Researcher: The surface in question is a stretch of beta strands and adjoining loops on a lactococcin 972 family bacteriocin from Bacillota. The binder is an antibody Fv.

Target: MEVFEEDYTLPRLFSYDSGWKSFLGGKWRHGVGSVYVWSKYDHNNKTHKTTVQGAGGQFSYSGWTRAGSRAEASWEKASSGNRAWADVK

Starting design: VH: EVQLVQSGAEVKKPGSSVKVSCKASGGTFSQSNISWVRQAPGQGLEWMGGIDVLLGITNYAQKFQGRVTITADESTSTAYMELSSLRSEDTAVYYCARRHTPSPDYAKISWGQGTLVTVSS VL: NFMLTQPHSVSESPGKTVTISCTRSSGSIGDNFVHWYQQRPGSAPTTVIYRNSERASGVPDRFSGSIDSSSNSASLTISGLKTEDEADYYCQSVDDSAKEYVFGGGTKLTVL

Co-folded model of the target and the binder:
């Protein structure tokens, strides 16, 4: 599981996009846009999931997603401390 | 569409506890963020806490920390809120509200019908 | 922790326009979305505006929401008032540091 956090001491115009990267045998992309903390996780071989934590410290969770389908989660972004995770079974 | 049905009204004595249930039908229960919101007679809405059902992670409003416990049972698609050490000012209608967790869609919040808890002094 | 302050009551005649304010006491109103709920007596709340300005499904376009950074407030505006709009209205936002949902105190709208 990989955690991303960002520091919102800067203006809220800041955004982040990890780009697609290899993670645990799949492809993971996550970021913070103008509105959401978001995460996408693809895995061709294993059941997989992604989770984000955003505003209010609340979580959005893709559920365990079958191989070959995209796991996705998003939530209203927090002013700071946004996080994303990806995991496999 | 997800529907939430809450347990019936209760009358309680000061110092006791109450446990209100919130049964969901429709949708996928594990993909739920369940909040509990109360409303005293003639007063506004007050958030008490919530649970991410799948992860089992809870957050409680500071005012209720130590007195409130929120749980969920996936096998029965039911969330619970237990409030202990009841006082007369805990007399209120208690609501559960559900949001779908894979994507925040605030327009698709489901609310239970409310449960009146009366604490007689 | 911040508070959201709403007027206790507002009233206006059918066909007119009313604006209900929601002022954030600390931090910026723009840090988190503001949502608006309508509650009729004896009923659970329902969403009318979410994410500052988006109308929920089935909500007439005479309902609108906005954010004003200079006054640190959100507003719900209801034009062409109808008697069916008579209800309590709550704004709601999120306190990230406290990890709490925050409701405004509520506004009783009377349509006379």
């Amino acid at each position: 599981m990989e955690v991303f956090e960002e520091d919102y001491t800067l203006p809220r115009l800041f955004s982040y996009d990890s780009g697609w990267k290899s993670f645990l045998g799949g492809k993971w992309r996550h970021g913070v846009g103008s509105v959401y903390v978001w995460s996408k996780y693809d895995h061709n071989n294993k059941t997989h999931k992604t989770t984000v934590q955003g505003a209010g410290g609340q979580f959005s969770y893709s559920g365990w997603t079958r191989a070959g389908s995209r796991a996705e989660a998003s939530w209203e972004k927090a002013s700071s401390g946004n996080r994303a995770w990806a995991d496999v079974k | 569409e997800v529907q939430l049905v809450q347990s019936g009204a209760e009358v309680k004595k000061p110092g006791s506890s109450v446990k209100v249930s919130c049964k969901a039908s429709g949708g996928t229960f594990s993909q739920s963020n369940i909040s509990w919101v109360r409303q005293a007679p003639g007063q506004g809405l007050e958030w008490m806490g919530g649970i991410d059902v799948l992860l089992g992670i809870t957050n409680y409003a500071q005012k209720f920390q130590g007195r409130v416990t929120i749980t969920a049972d996936e096998s029965t698609s039911t969330a619970y809120m237990e409030l202990s050490s009841l006082r007369s000012e805990d007399t209120a209608v208690y609501y559960c509200a559900r949001r779908h967790t894979p994507s925040p869609d605030y327009a698709k919040i489901s609310w239970g019908q409310g449960t009146l808890v009366t604490v007689s002094s | 922790n911040f508070m959201l302050t709403q007027p206790h009551s507002v009233s206006e005649s059918p066909g007119k326009t009313v604006t209900i304010s929601c002022t954030r006491s600390s931090g910026s109103i723009g840090d988190n979305f503001v949502h608006w709920y309508q509650q009729r007596p004896g009923s659970a709340p329902t969403t009318v505006i979410y994410r500052n300005s988006e109308r929920a499904s089935g909500v007439p376009d005479r309902f609108s929401g906005s954010i004003d950074s200079s006054s640190n407030s959100a507003s719900l505006t209801i034009s062409g008032l109808k008697t069916e709009d008579e209800a309590d209205y709550y704004c709601q936002s999120v306190d990230d540091s406290a990890k709490e949902y925050v409701f405004g105190g509520g506004t009783k709208l009377t349509v006379l």

Modeller: Every effect described here rests on how a computer model rates the interface it predicts, so neither structures nor outcomes are measured. Binder residues are marked HC for heavy chain or LC for light chain, and numbering is sequential along each chain.

Researcher: What does HC D52T, in CDR-H2, do?

Modeller: It scores far above the start and becomes the working design. The starting antibody cannot be placed reliably, whereas the threonine rests against target F59. Removing a negative charge beside that aromatic ring probably helps.

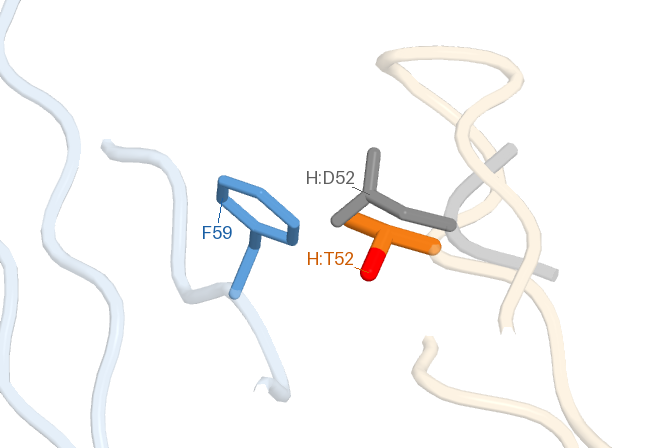
HC D52T beside target F59, with the old side chain gray, the new one orange and the target blue. Here and below, any dashes link polar atoms that lie close in one sampled model; only those that persist from model to model count as bonds in the text.

Researcher: And HC H100E, in CDR-H3?

Modeller: Predicted affinity is higher, and the edit is kept. Both side chains only graze target W75, so their contacts don't explain the gain, though HC P104 now meets target S74.

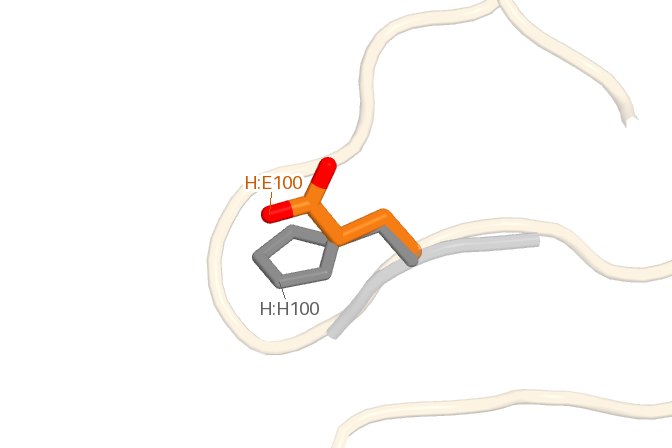
HC H100E, with no target residue near enough to draw.

Researcher: What about HC L54G, N59G and Y106L together?

Modeller: The modelled interface improves, and all three carry forward. In CDR-H2, the glycines give up most contact with target Y61 and a hydrogen bond to the target G57 backbone. In CDR-H3, leucine loses a backbone bond to target E76 but lies against both E76 and Y36. No single edit can take the credit.

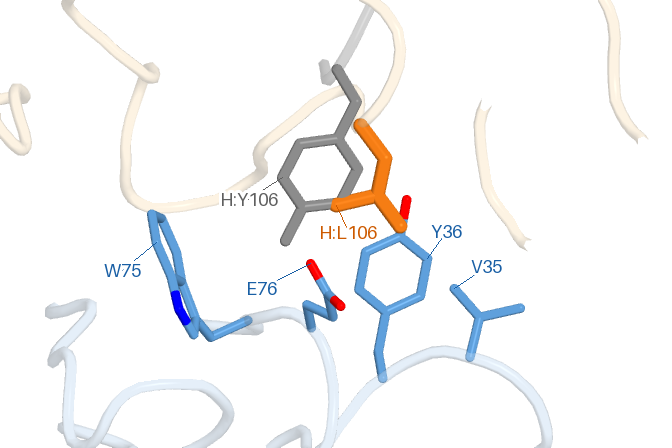
HC Y106L with target V35, Y36, W75 and E76.

Researcher: Then the reversal HC L106Y alone?

Modeller: It scores about the same, so leucine stays. Tyrosine regains the bond to target E76 and gives up target Y36. This suggests the preceding gain came from one or both glycines.

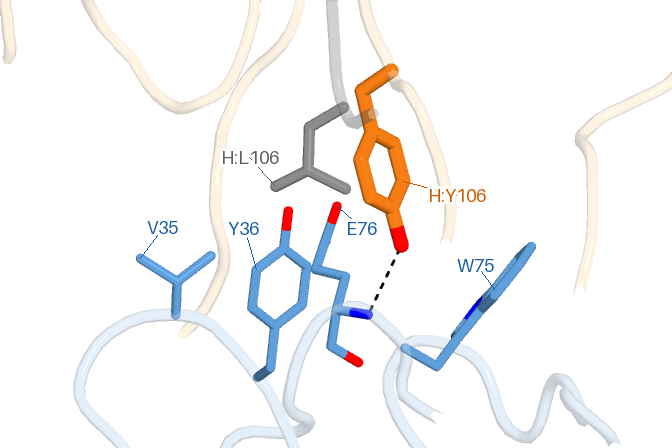
HC L106Y with target V35, Y36, W75 and E76.

Researcher: How does HC I57V fare, in CDR-H2?

Modeller: Predicted affinity is essentially unchanged, and isoleucine remains. Either branched side chain reaches target F59, so the extra carbon seems dispensable.

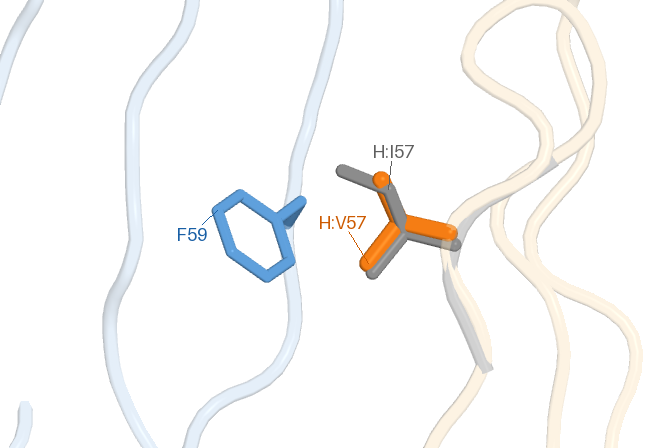
HC I57V beside target F59.

Researcher: What happens with LC D96R, in CDR-L3?

Modeller: It is expected to hurt badly and is dropped. Aspartate hydrogen-bonds to the backbones of target G56 and S79 and to the S79 side chain, while resting on A78. With arginine there is no dependable pose, plausibly because a long hydrogen-bond donor cannot replace a short acceptor.

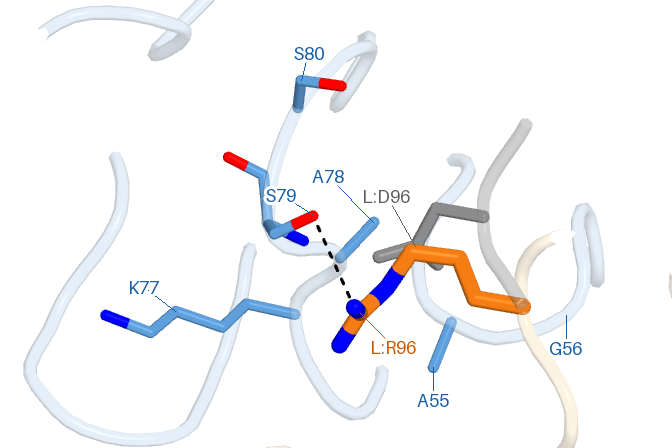
LC D96R among target A55, G56 and K77 through S80.

Researcher: And the mutant combining HC N33D, I57L and T101L?

Modeller: It scores far below the working design and is set aside. In CDR-H1, HC N33 bonds to the target F59 backbone and lies against target W75, whereas aspartate only brushes target Q58. The leucines preserve their positions' contacts, though HC L106 loses its own. Losing the asparagine's amide donor is a likely cause, but that edit isn't isolated.

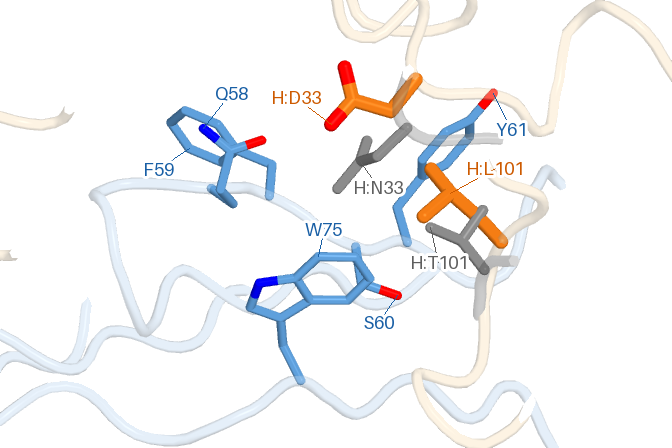
HC T101L and N33D with target Q58, F59, S60, Y61 and W75.

Researcher: What does HC P102W do in CDR-H3?

Modeller: The modelled interface deteriorates, so proline stays. Proline nestles against target S62 and A73 while its backbone bonds to target S60 and S74. Tryptophan holds no lasting contact, suggesting that the compact, rigid ring shapes the loop to fit these strands.

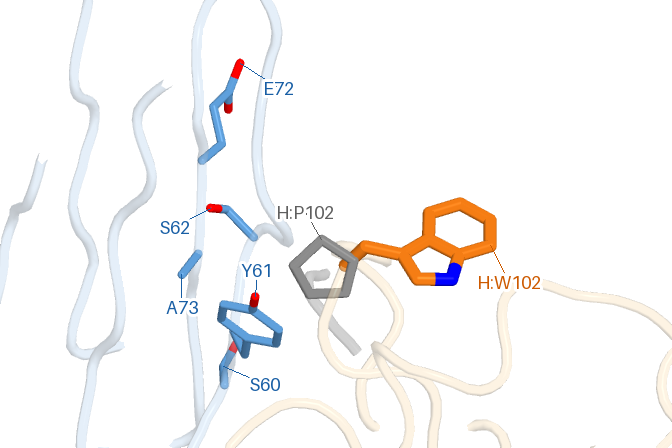
HC P102W with target S60, Y61, S62, E72 and A73.

Researcher: How about LC N32S, in CDR-L1?

Modeller: The mutant scores level with the working design and isn't adopted. Asparagine skims target A78 and S79, and serine skims only S79, so little seems at stake.

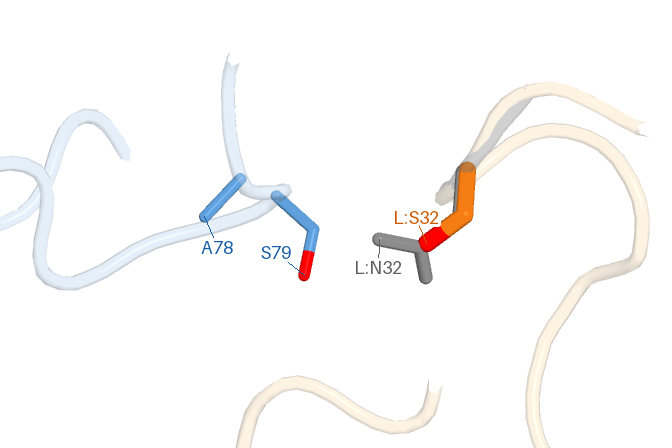
LC N32S near target A78 and S79.

Researcher: And HC T101F, in CDR-H3?

Modeller: It is expected to make little difference, and threonine stays. Phenylalanine keeps the contacts with target S60 and W75 and adds target Y61, which HC S30 and Q31 also engage. These extra contacts bring no evident benefit.

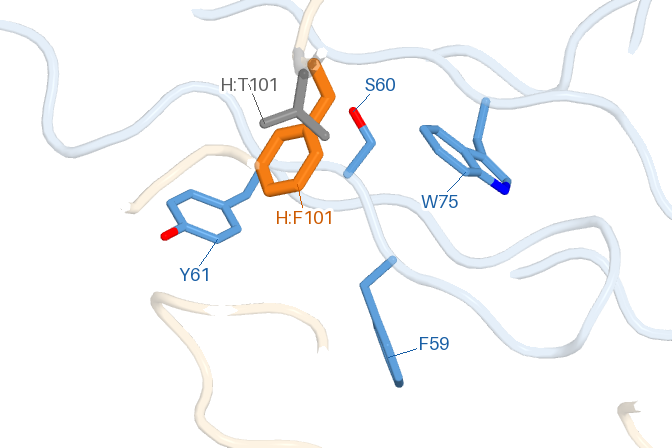
HC T101F with target F59, S60, Y61 and W75.

Researcher: What comes of HC T52A?

Modeller: Predicted affinity is higher, and alanine joins the working design. It only grazes target F59 and Y61, where threonine pressed against F59. However, target Y61 gains bonds from the HC S30 and S32 backbones and contact with HC T101. The smaller residue may let neighbouring loops settle, although HC T101 leaves target W75 and HC P104 loses a bond to target Y36.

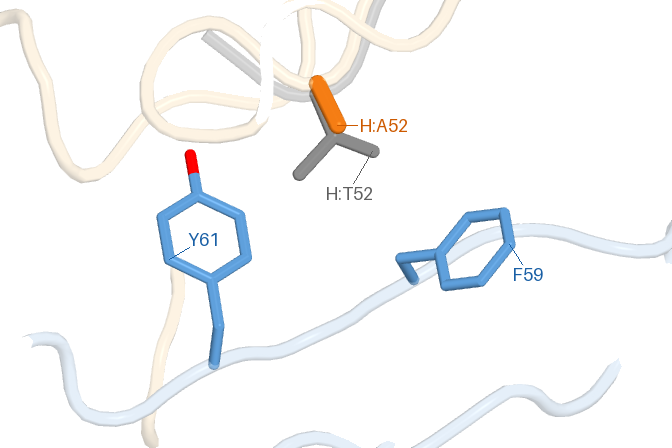
HC T52A beside target F59 and Y61.

Researcher: What does HC L106Y do in this background?

Modeller: The modelled interface again holds steady, and leucine is retained. Tyrosine keeps target E76 but loses target Y36, so that contact appears optional for this residue.

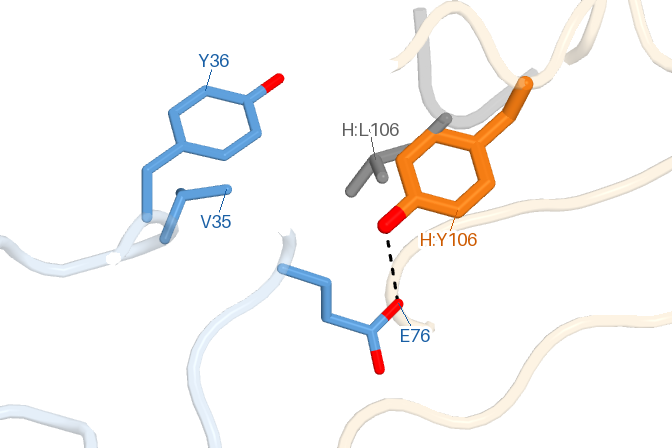
HC L106Y with target V35, Y36 and E76.

Researcher: And HC R99L, in CDR-H3?

Modeller: Predicted affinity is much lower, so arginine remains. It lies against target W75, while leucine finds no stable partner, and three binder backbone bonds to target Y61 disappear. Arginine's reach, and perhaps its positive charge near the aromatic ring, seems to matter.

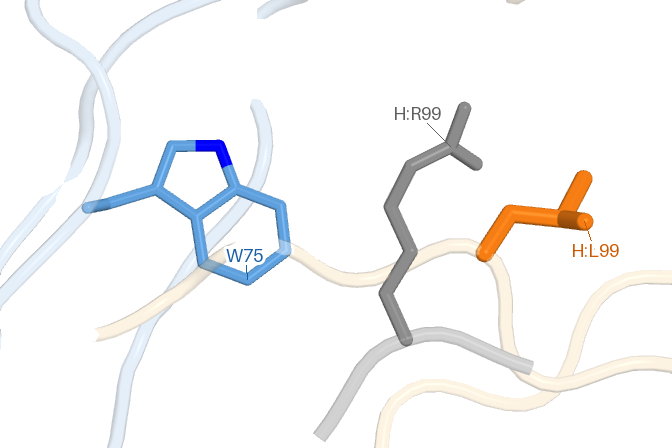
HC R99L beside target W75.

Researcher: What about HC N33H?

Modeller: The modelled interface deteriorates sharply, and the edit is discarded. Histidine still meets target W75 but bonds to target Q58 instead of the F59 backbone, and HC S30, S32 and T101 lose contacts with target Y61. As the aspartate mutant hinted, asparagine's backbone bond appears hard to replace.

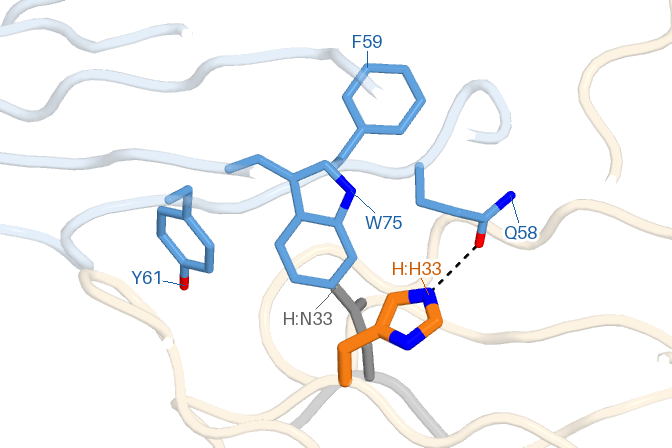
HC N33H with target Q58, F59, Y61 and W75.

Researcher: How do HC L55Y, P102F and P104Y fare together?

Modeller: They score far below the working design, and none is kept. HC Y55, in CDR-H2, adds target T51, and HC Y104, in CDR-H3, bonds to target Y36 and E72 but leaves W75. HC F102 trades all of proline's contacts for target E72 alone. That loss may contribute, though the edits cannot be separated.

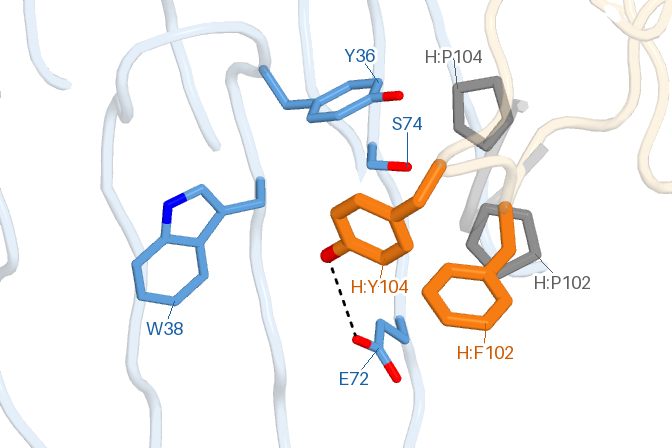
HC P104Y and P102F with target Y36, W38, E72 and S74, the old binder overlaid on the new pose.

Researcher: And LC E54N, in CDR-L2?

Modeller: It is expected neither to help nor to hurt, so glutamate stays. Neither residue makes sustained contact with the target.

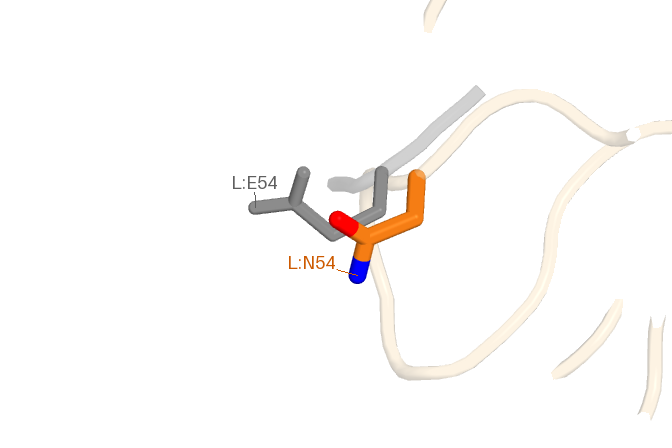
LC E54N, with no target residue close enough to show.

Researcher: What about HC G59N, P102I and L106Y?

Modeller: Predicted affinity is far lower, and the working design stands. Asparagine brushes target G57 and Q58, where glycine had no contact, and tyrosine loses target Y36. Isoleucine retains only a faint touch on target S74, without proline's backbone bonds. Since HC L106Y was neutral alone, I suspect the lost proline, without excluding HC G59N.

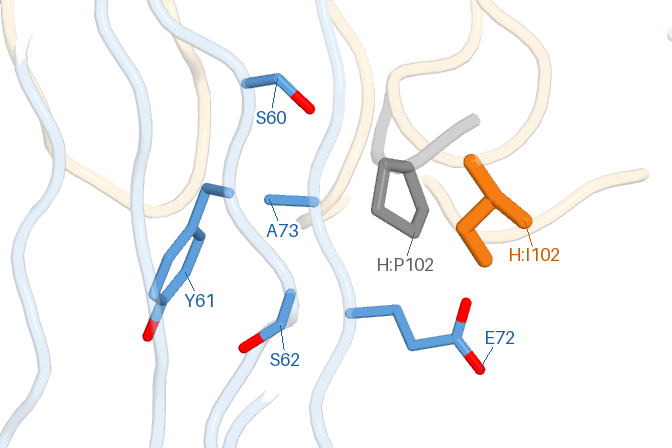
HC P102I with target S60, Y61, S62, E72 and A73.

Researcher: And LC D96Y?

Modeller: This mutant scores far below the working design and is dropped. Aspartate's bonds to target G56 and S79 give way to an uncertain pose. A bulky neutral residue fails as arginine did, suggesting that these loops favor a small acceptor.

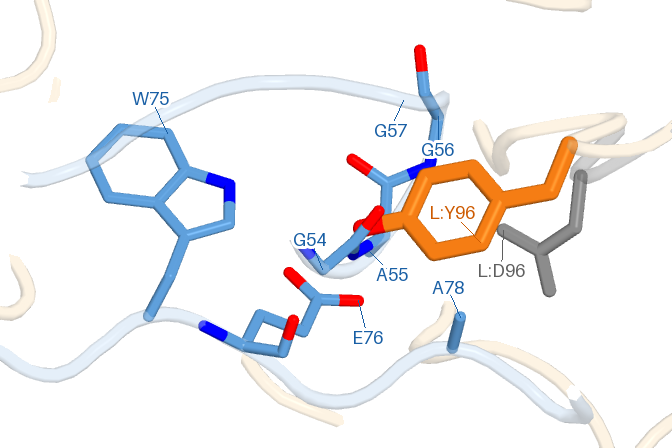
LC D96Y overlaid on the earlier design's pose, with target G54 through G57, W75, E76 and A78.

Researcher: Which design comes out best overall?

Modeller: The one carrying HC D52A, L54G, N59G, H100E and Y106L relative to the start. It scores far above the starting design, and its interface is confidently predicted.

Final design: VH: EVQLVQSGAEVKKPGSSVKVSCKASGGTFSQSNISWVRQAPGQGLEWMGGIAVGLGITGYAQKFQGRVTITADESTSTAYMELSSLRSEDTAVYYCARRETPSPDLAKISWGQGTLVTVSS VL: NFMLTQPHSVSESPGKTVTISCTRSSGSIGDNFVHWYQQRPGSAPTTVIYRNSERASGVPDRFSGSIDSSSNSASLTISGLKTEDEADYYCQSVDDSAKEYVFGGGTKLTVL

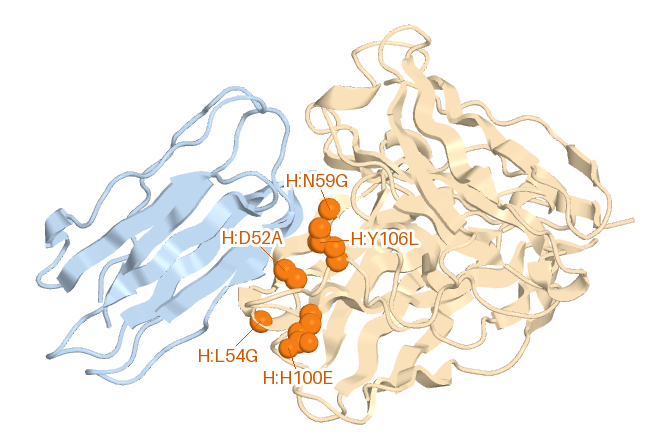
The whole final complex, with the target pale blue, the binder pale orange and side chains that differ from the start as orange spheres.

Researcher: What does this target want from a binder?

Modeller: The predictions favor hydrogen bonds to its exposed backbone, combined with close packing around target F59, Y61 and W75. Four binder residues appear to carry the interface. HC N33 offers an amide to the target F59 backbone, and HC R99 lays a long, positive side chain against target W75. HC P102 holds its backbone against target S60 and S74, and the short, acidic LC D96 bridges target G56 and S79.

Around them, the predictions prefer a small, uncharged residue at HC 52, glutamate over histidine at HC 100, and probably glycine at HC 54, HC 59 or both. HC 57, 101 and 106 and LC 32 and 54 tolerate the single edits tried. The predictions argue against aspartate at HC 52, bulk at HC 102 or LC 96, and replacing HC N33 or R99, even when new contacts appear elsewhere.